Nanobody variants against UPF0102 protein Smed_3545

The target is UPF0102 protein Smed_3545 from Sinorhizobium medicae.

Target sequence: MKAERSDDLKLKALKRGHLAEYRAALCLILKGYRIVAMRYRTRLGEIDIIARRGDLIACVEVKARRSFDDAIFAVSSTAQRRIRAASEVWLSRQGDFHRLSLRYDIVAVMPWRWPRHLTDAF

Starting nanobody, numbered sequentially along the chain: QVQLVESGGGLVQPGGSLRLSCAASGFPVNRYIMTWVRQAPGKGPEWIAVIFQYGLRRRTDSTKGRFTISRDNAKNTLYLQMTSLKPEDTALYYCAKKSKDPHISDYRGPGTQVTVSS

The two are predicted to dock like this:
């Protein structure tokens, strides 16, 4: 009973104040990515994190969930279209856009565990 | 199975106009980032214009707004409208399908020659 409520509180804390996104960003930085943008918004959609490593641009959806099994569900087709549209707006503003490639990733953030990064997730 | 075939090039006088076409097969043009690129003799490739999946377009500043990319999804065809042509626009023009993998080169067509001369 108390352990279940503690886990719920931790998950709520993870979601509030964008803590999950900051933990995801740290995970990416430690893997050699540079964070280019957080909560990148356009009229067509929003991307949680845009990260760069070399000529690769990772457009990251952050999922805060109780377990990895809950986090691995596919991004909906509507969400995928929205994220892809926003990524093209971002890419169009880059002077070297023709050298860059977009990849769409998920970072799963769970209480009490290190984030798990799923590359090319969608 | 992917194929890009450019056409519409030729000899044109300075100040003239041309419309280049790029007929695509094996994939829908509106599902990929598509570009026009030119290569003049003795020079490296120069991108000219890009059209994104959702219709956003960009073009290089070097052509000073004289060239416009467009597409017709029903004909699966990409276009480059060129106006106010100058001798320095003489080049081989080709379209390209941007790769989604940074380790794989873009797919390019064989190109169409544009020659601007008196």
């Amino acid at each position: 009973m108390k352990a279940e409520r503690s886990d719920d509180l931790k998950l709520k804390a993870l979601k509030r104040g964008h803590l999950a996104e900051y933990r995801a960003a740290l995970c990416l930085i430690l893997k050699g990515y540079r964070i280019v943008a957080m909560r990148y918004r356009t009229r067509l959609g929003e991307i949680d994190i845009i990260a760069r490593r070399g000529d690769l641009i990772a457009c990251v959806e952050v999922k805060a969930r109780r377990s990895f099994d809950d986090a691995i569900f596919a991004v909906s087709s509507t969400a995928q279209r929205r994220i892809r549209a926003a990524s093209e707006v971002w890419l169009s503003r880059q002077g070297d856009f023709h050298r860059l490639s977009l990849r769409y990733d998920i970072v799963a953030v769970m209480p009490w565990r290190w984030p798990r990064h799923l590359t090319d997730a969608f | 199975q992917v194929q890009l075939v450019e056409s519409g090039g030729g000899l044109v006088q300075p100040g003239g106009s041309l419309r280049l076409s790029c007929a695509a097969s094996g994939f829908p043009v509106n599902r990929y980032i598509m570009t026009w690129v030119r290569q003049a003799p003795g020079k490296g490739p120069e991108w000219i214009a890009v059209i994104f999946q959702y219709g956003l377009r960009r073009r290089t500043d070097s052509t000073k707004g004289r060239f416009t990319i467009s597409r017709d999804n029903a004909k699966n065809t990409l276009y480059l409208q060129m106006t106010s042509l100058k001798p320095e626009d003489t080049a081989l023009y080709y379209c390209a399908k941007k790769s989604k993998d940074p380790h794989i080169s873009d797919y390019r067509g064989p190109g169409t020659q544009v020659t601007v001369s008196s």

Every structure and outcome here is a computed prediction, and none rests on a binding measurement.

1. Q: Is mutating binder Tyr54 to Leu, in CDR2, likely to hurt the interaction with the target? A: No, the predicted interaction stays about the same. Tyrosine rests against Ala85 and Glu88 on a target helix. Leucine keeps the first contact and hydrogen-bonds to that glutamate through its backbone, while binder Lys100 comes close to the like-charged target Arg84. Gains and losses may cancel, and the starting design remains the running best.

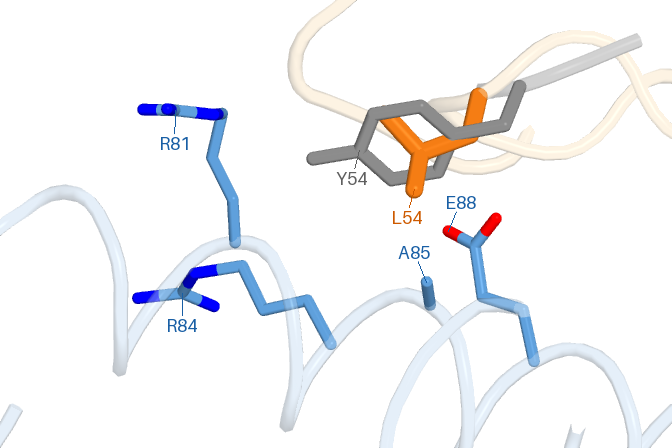
Binder Tyr54 to Leu, with the old side chain in gray, the new in orange, and target Arg81, Arg84, Ala85 and Glu88 in blue. Each close-up shows one of several predicted models, with close polar atoms joined by dashes; the discussion ignores those that don't recur across predictions.

2. Q: Will Gln53 to Tyr, in CDR2, let the binder engage the target more strongly? A: No, less strongly, according to the prediction. Glutamine lies against target Glu88 and hydrogen-bonds to it through both side chain and backbone. The tyrosine candidate cannot be placed reliably, so its contacts are unknown. A rigid ring may be a poor substitute for a flexible amide here, and the binder keeps Gln53.

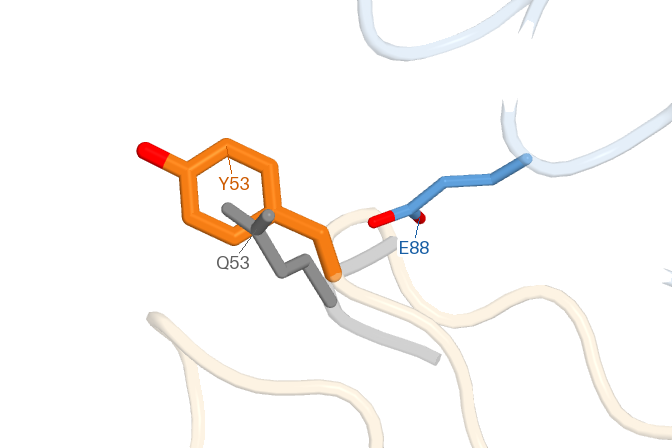
Binder Gln53 to Tyr, shown with target Glu88.

3. Q: In terms of binding, is the binder's Phe52 to Tyr variant an improvement or a regression over the running best? A: Neither; it is predicted to perform on par. This CDR2 phenylalanine touches target Glu88, Leu91 and Ser92, whereas tyrosine retains only the leucine contact. Other contacts rearrange, with binder Ile33 reaching target Leu102 and binder Pro102 leaving target Ser101. The added hydroxyl brings no apparent net benefit and is not kept.

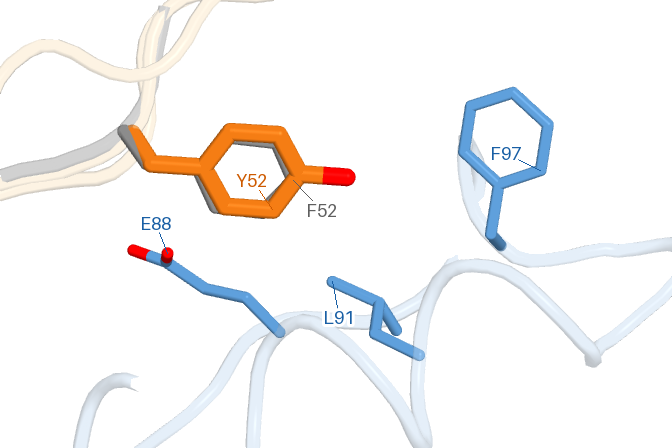
Binder Phe52 to Tyr with target Glu88, Leu91 and Phe97, the old binder overlaid on the new pose.

4. Q: Could you tell me whether binder Asp101 to Tyr, in CDR3, is likely to hurt the interaction? A: No, the prediction is that it should actually help. The mutation trades a negative charge for a neutral aromatic ring, yet both side chains only graze target Ser101. The contacts therefore do not explain the gain. This candidate becomes the running best.

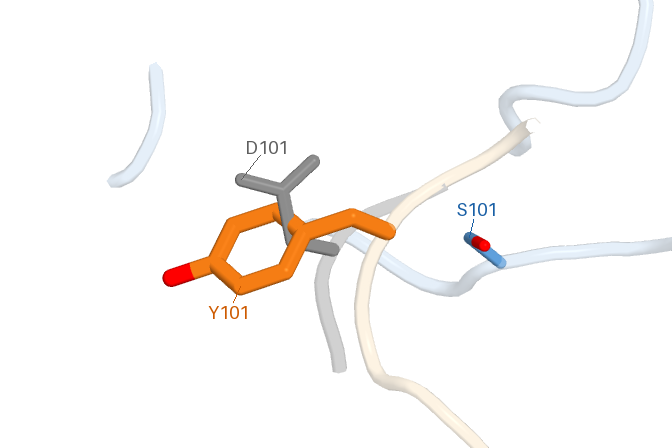
Binder Asp101 to Tyr, shown with target Ser101.

5. Q: Will Val50 to Leu, in CDR2, give the binder a stronger hold on the target? A: No, its predicted hold is far weaker. Valine sits against the ring of target Phe97, and with leucine no dependable binding pose emerges. Both side chains are hydrophobic, so the extra length or different branching may be more than this spot can accommodate. Valine stays.

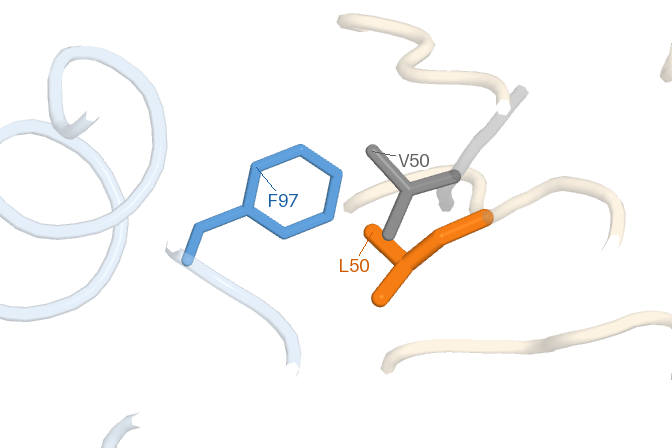
Binder Val50 to Leu, shown with target Phe97.

6. Q: Is binder Ile33 to Phe, in CDR1, an improvement or a regression over the running best? A: A regression in predicted binding. Isoleucine only brushes target Glu88 and Leu91, while phenylalanine presses against both and against target Leu102. Binder Tyr101 also gains a hydrogen bond to target Asp120, but binder Lys98 loses one to the backbone of target His98. The added packing may come at the expense of fit elsewhere, and isoleucine is retained.

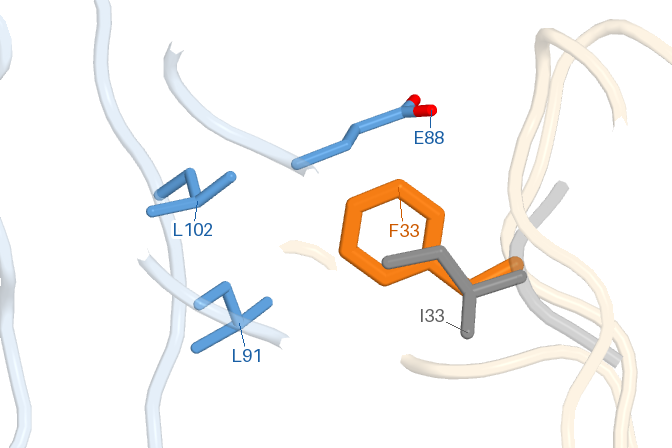
Binder Ile33 to Phe, shown with target Glu88, Leu91 and Leu102.

7. Q: Is binder Phe52 to Ser likely to harm the interaction? A: No, it is predicted to help greatly. Phenylalanine lies across target Glu88, Leu91 and Ser92, whereas serine hydrogen-bonds to that glutamate and touches target Phe97. The pose shifts: binder Ile33 gains target Phe97 and Ser101, and binder Val50 gains target His98, although some contacts go, including that of framework Trp47 in the binder with target Phe97. A small hydroxyl side chain plausibly suits the carboxylate and lets the binder settle better. This candidate is the new running best.

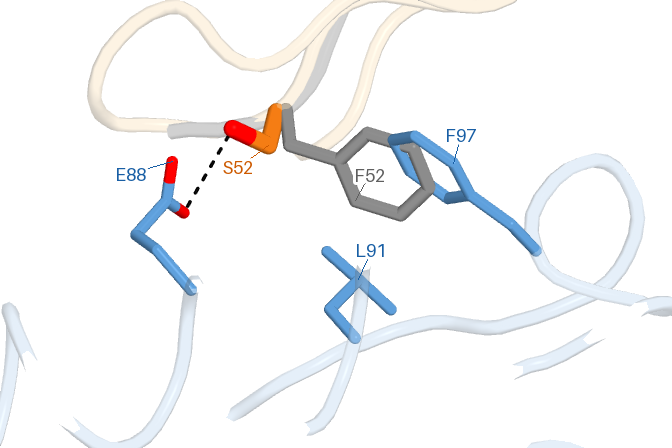
Binder Phe52 to Ser with target Glu88, Leu91 and Phe97, the old binder overlaid on the new pose.

8. Q: With its Ser52 and Tyr101 in place, will Tyr54 to Leu let the binder engage more strongly? A: Yes, more strongly, as modelled. Tyrosine now hydrogen-bonds to target Arg84 and lies against target Arg84, Glu88 and Tyr104. Leucine still touches the first two and adds a bond from its backbone to target Glu88, while binder Leu56 loses such a bond. Binder Gln53 gains hydrogen bonds to target Arg84 and Glu88, and binder Ile33 reaches target Leu91. The same mutation is neutral in candidate 1, so its value probably depends on the shifted pose. It joins the running best.

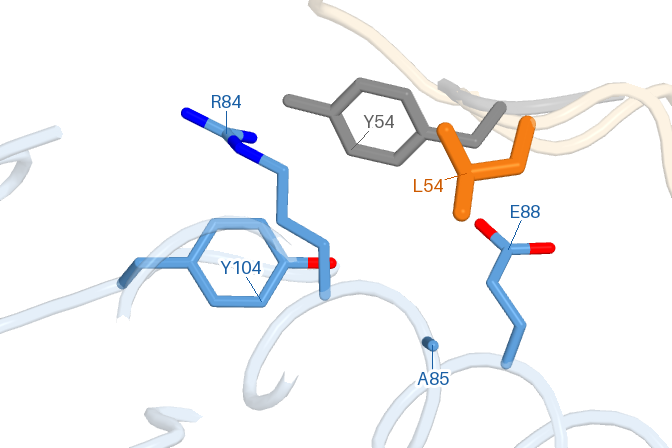
Binder Tyr54 to Leu, shown with target Arg84, Ala85, Glu88 and Tyr104.

9. Q: In terms of binding, is Ser99 to Gln, in the binder's CDR3, an improvement or a regression? A: Neither; the prediction puts it on par. Both residues hydrogen-bond to target Ser101 through their own backbone, which may be why the side chain matters little. Binder Ile33 loses touch with target Leu91, and binder Lys98 with target Ser101, at no evident cost. The running best is unchanged.

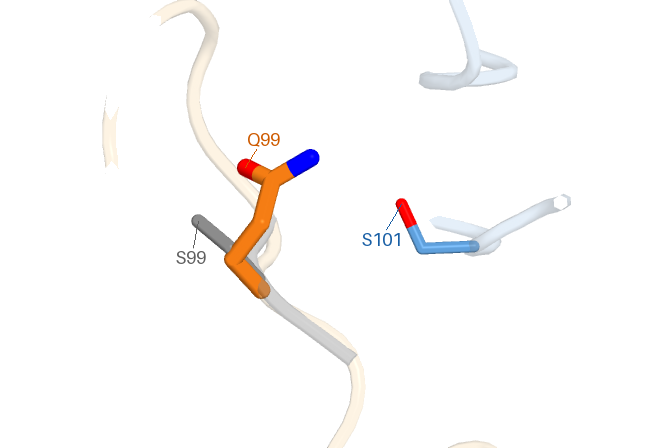
Binder Ser99 to Gln, shown with target Ser101.

10. Q: Would you expect binder Ile51 to Tyr, in CDR2, to hurt the interaction? A: No, the computed interaction is much the same. Either residue makes only glancing contact with target Phe97, suggesting that this side chain contributes little directly. Among the changes elsewhere, binder Trp47 gains a hydrogen bond to target His98 and binder Gln53 loses one to target Arg84. Isoleucine stays.

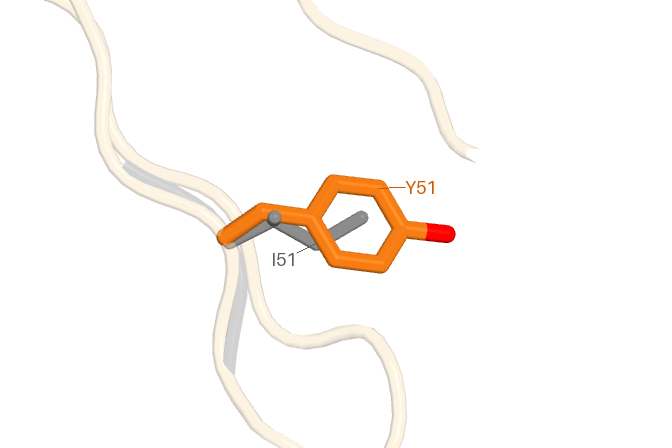
Binder Ile51 to Tyr, with no target residue near enough to draw.

11. Q: Will Lys98 to Tyr, in CDR3, let the binder engage the target more strongly? A: No, it is predicted to engage far less strongly. Lysine hydrogen-bonds to the backbone of target Arg99 and rests against target Arg99 and Ser101. The tyrosine candidate has no trustworthy placement. A flexible chain ending in an amine may reach a backbone carbonyl that a stiff ring cannot, and lysine is kept.

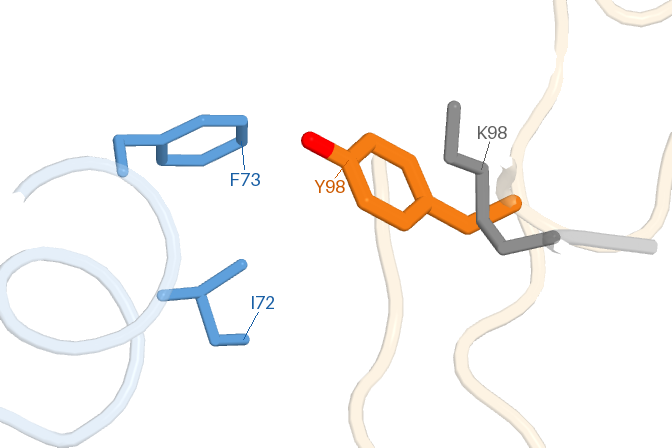
Binder Lys98 to Tyr with target Ile72 and Phe73, the old binder overlaid on the new pose.

12. Q: Is the binder's Ser52 to Val variant an improvement or a regression over the running best? A: A large predicted regression. Serine hydrogen-bonds to target Glu88 and touches target Phe97, while valine leaves the binding arrangement uncertain. Valine is only modestly larger, but it is branched and has no hydroxyl, so being compact is apparently not enough here. Serine remains.

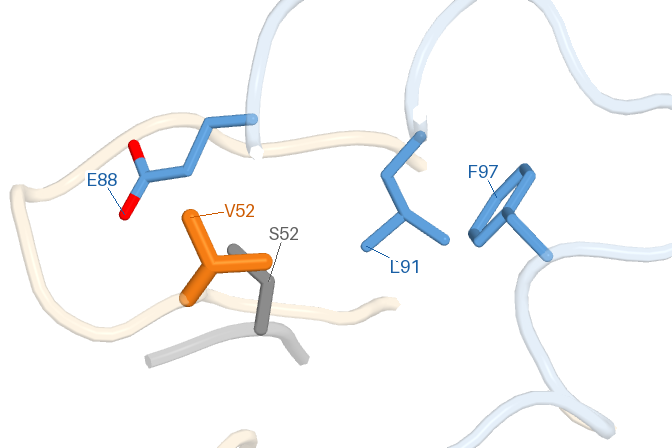
Binder Ser52 to Val, shown with target Glu88, Leu91 and Phe97.

13. Q: Is binder Arg58 to Phe, in CDR2, likely to hurt the interaction with the target? A: Yes, it is predicted to hurt it badly. Arginine lies against target Phe97 and hydrogen-bonds to the backbone of target Ser92 and Gln94, where a helix gives way to a loop. No reliable complex emerges with phenylalanine. Its ring cannot donate those hydrogen bonds, which may account for the loss, and arginine stays.

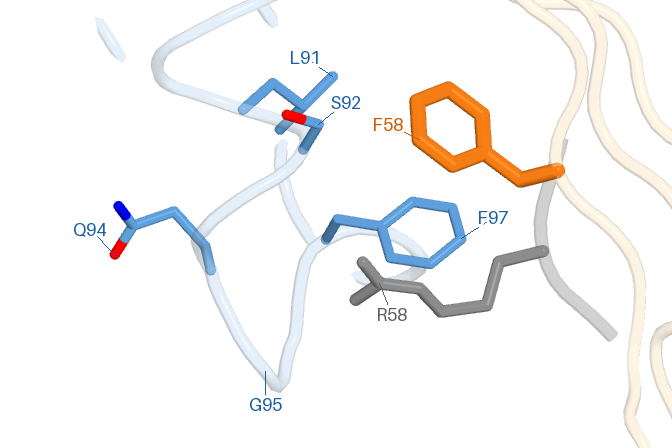
Binder Arg58 to Phe, shown with target Leu91, Ser92, Gln94, Gly95 and Phe97.

14. Q: Will Ser52 to Arg strengthen the binder's engagement with the target? A: No, predicted engagement is far weaker. Serine fits against target Phe97 while bonding to target Glu88, and the arginine candidate cannot be positioned with any certainty. Arginine could in principle pair with that glutamate, but it probably needs more room than this site offers. The mutation is set aside.

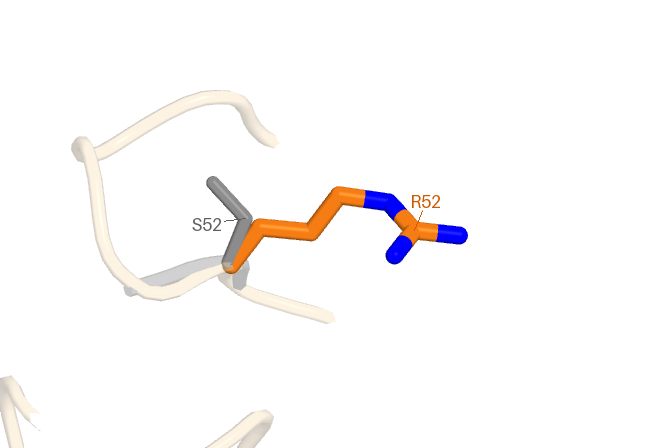
Binder Ser52 to Arg, the old binder overlaid on the new pose, with no target residue near enough to draw.

15. Q: In terms of binding, is Arg57 to Val, in the binder's CDR2, a step forward or back? A: Neither; it is modelled as on par. Both residues merely skim target Phe97, so neither length nor charge seems important here. Binder His103 gains a hydrogen bond to target Arg53 and binder Ile33 reaches target Leu102, while binder Gln53 loses its bond to target Arg84. The running best stands.

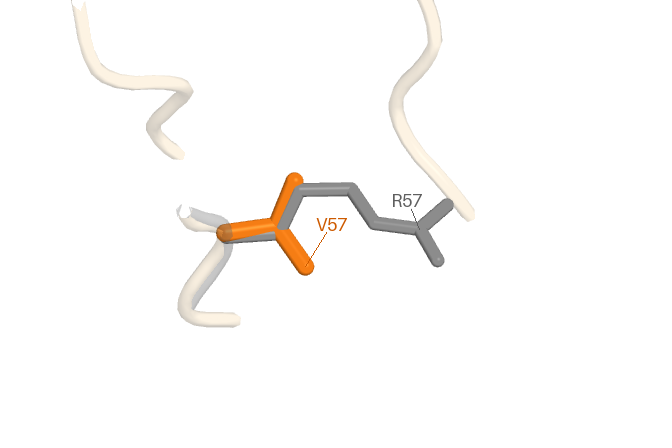
Binder Arg57 to Val, with no target residue close enough to show.

16. Q: Could you tell me whether binder Ile51 to Met is likely to hurt the interaction? A: No, the predicted interaction stays about the same. Methionine, like isoleucine, hardly reaches target Phe97. A few contacts lapse elsewhere, including the hydrogen bond from binder Gln53 to the backbone of target Leu102. Together with the tyrosine result, this suggests a tolerant position, and isoleucine is retained.

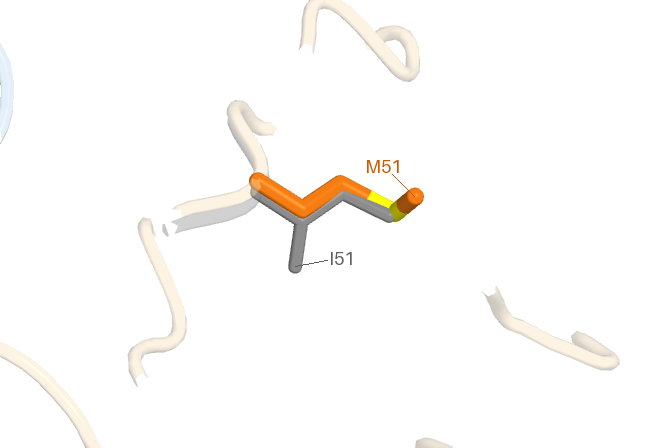
Binder Ile51 to Met, with no target residue close enough to show.

17. Q: Will Arg58 to Lys let the binder engage the target more strongly? A: No, about as strongly, by prediction. Lysine keeps the contact with target Phe97 and hydrogen-bonds to the target backbone at Gly95 instead of Ser92 and Gln94. Binder His103 gains a bond to target Arg53, while binder Gln53 loses bonds to target Arg84 and Glu88. Set beside the phenylalanine result, this suggests that a long, positively charged hydrogen-bond donor is what matters. The running best keeps arginine.

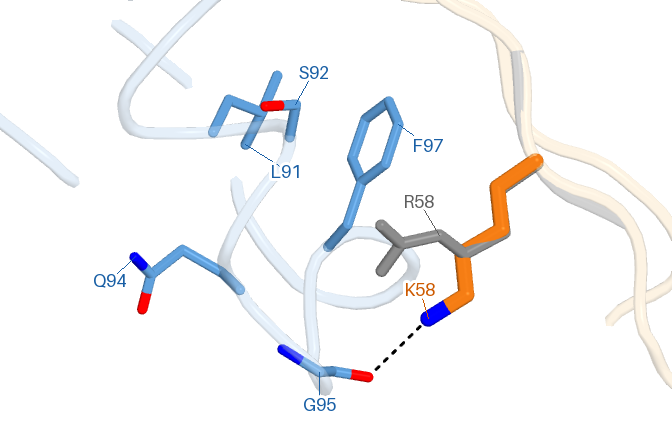
Binder Arg58 to Lys, shown with target Leu91, Ser92, Gln94, Gly95 and Phe97.

18. Q: Is the binder's Ser52 to Tyr variant an improvement or a regression over the running best? A: A large regression in predicted binding. Serine engages target Glu88 and Phe97, whereas tyrosine yields no credible placement. Its hydroxyl sits at the end of a bulky ring and probably cannot stand in for serine's. This agrees with candidate 3, where tyrosine only matches phenylalanine, a residue that itself ranks far below serine. Serine stays.

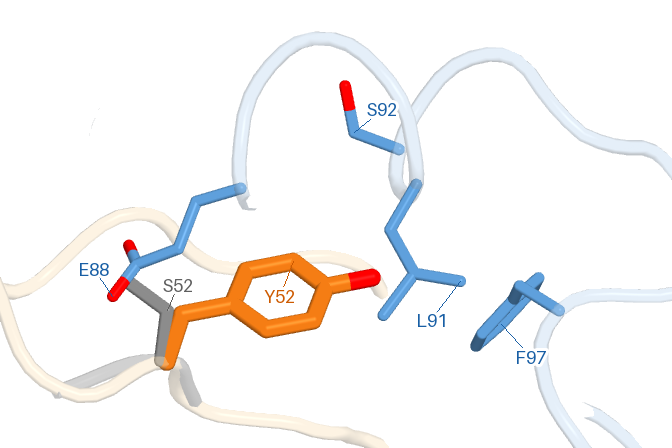
Binder Ser52 to Tyr with target Glu88, Leu91, Ser92 and Phe97, the old binder overlaid on the new pose.

The best design overall is candidate 8, which carries the binder mutations Phe52 to Ser, Tyr54 to Leu and Asp101 to Tyr. It is predicted to bind far better than the start, and its interface is modelled with confidence.

Final sequence: QVQLVESGGGLVQPGGSLRLSCAASGFPVNRYIMTWVRQAPGKGPEWIAVISQLGLRRRTDSTKGRFTISRDNAKNTLYLQMTSLKPEDTALYYCAKKSKYPHISDYRGPGTQVTVSS

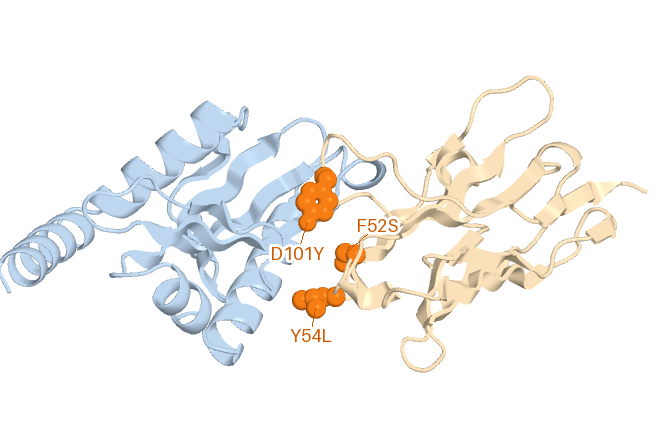
The whole final complex, with the target in pale blue, the binder in pale orange and the side chains that differ from the start as orange spheres.

What does this target want from a binder? The predictions favor a CDR2 that hydrogen-bonds to target Arg84 and Glu88 while helping to cover the hydrophobic target Leu91 and Phe97. On the binder, that means a small, polar serine at 52, glutamine at 53, and arginine or lysine at 58 to reach the target backbone. Binder Ile33, Val50 and Leu56 supply aliphatic packing around target Phe97, and leucine is favored at binder position 54 once Ser52 and Tyr101 are present.

In CDR3, the predictions favor keeping binder Lys98 for its bond to the target backbone, and they prefer binder Tyr101 for reasons the contacts leave open. Binder Lys100 forms a salt bridge with target Asp120 in the final model, although no candidate tests it. Binder positions 51, 57 and 99 tolerate the mutations tried without benefiting from them. The choices to avoid in the binder, as far as the predictions go, are aromatic rings at 33, 52, 53, 58 and 98, valine or arginine at 52, and leucine at 50.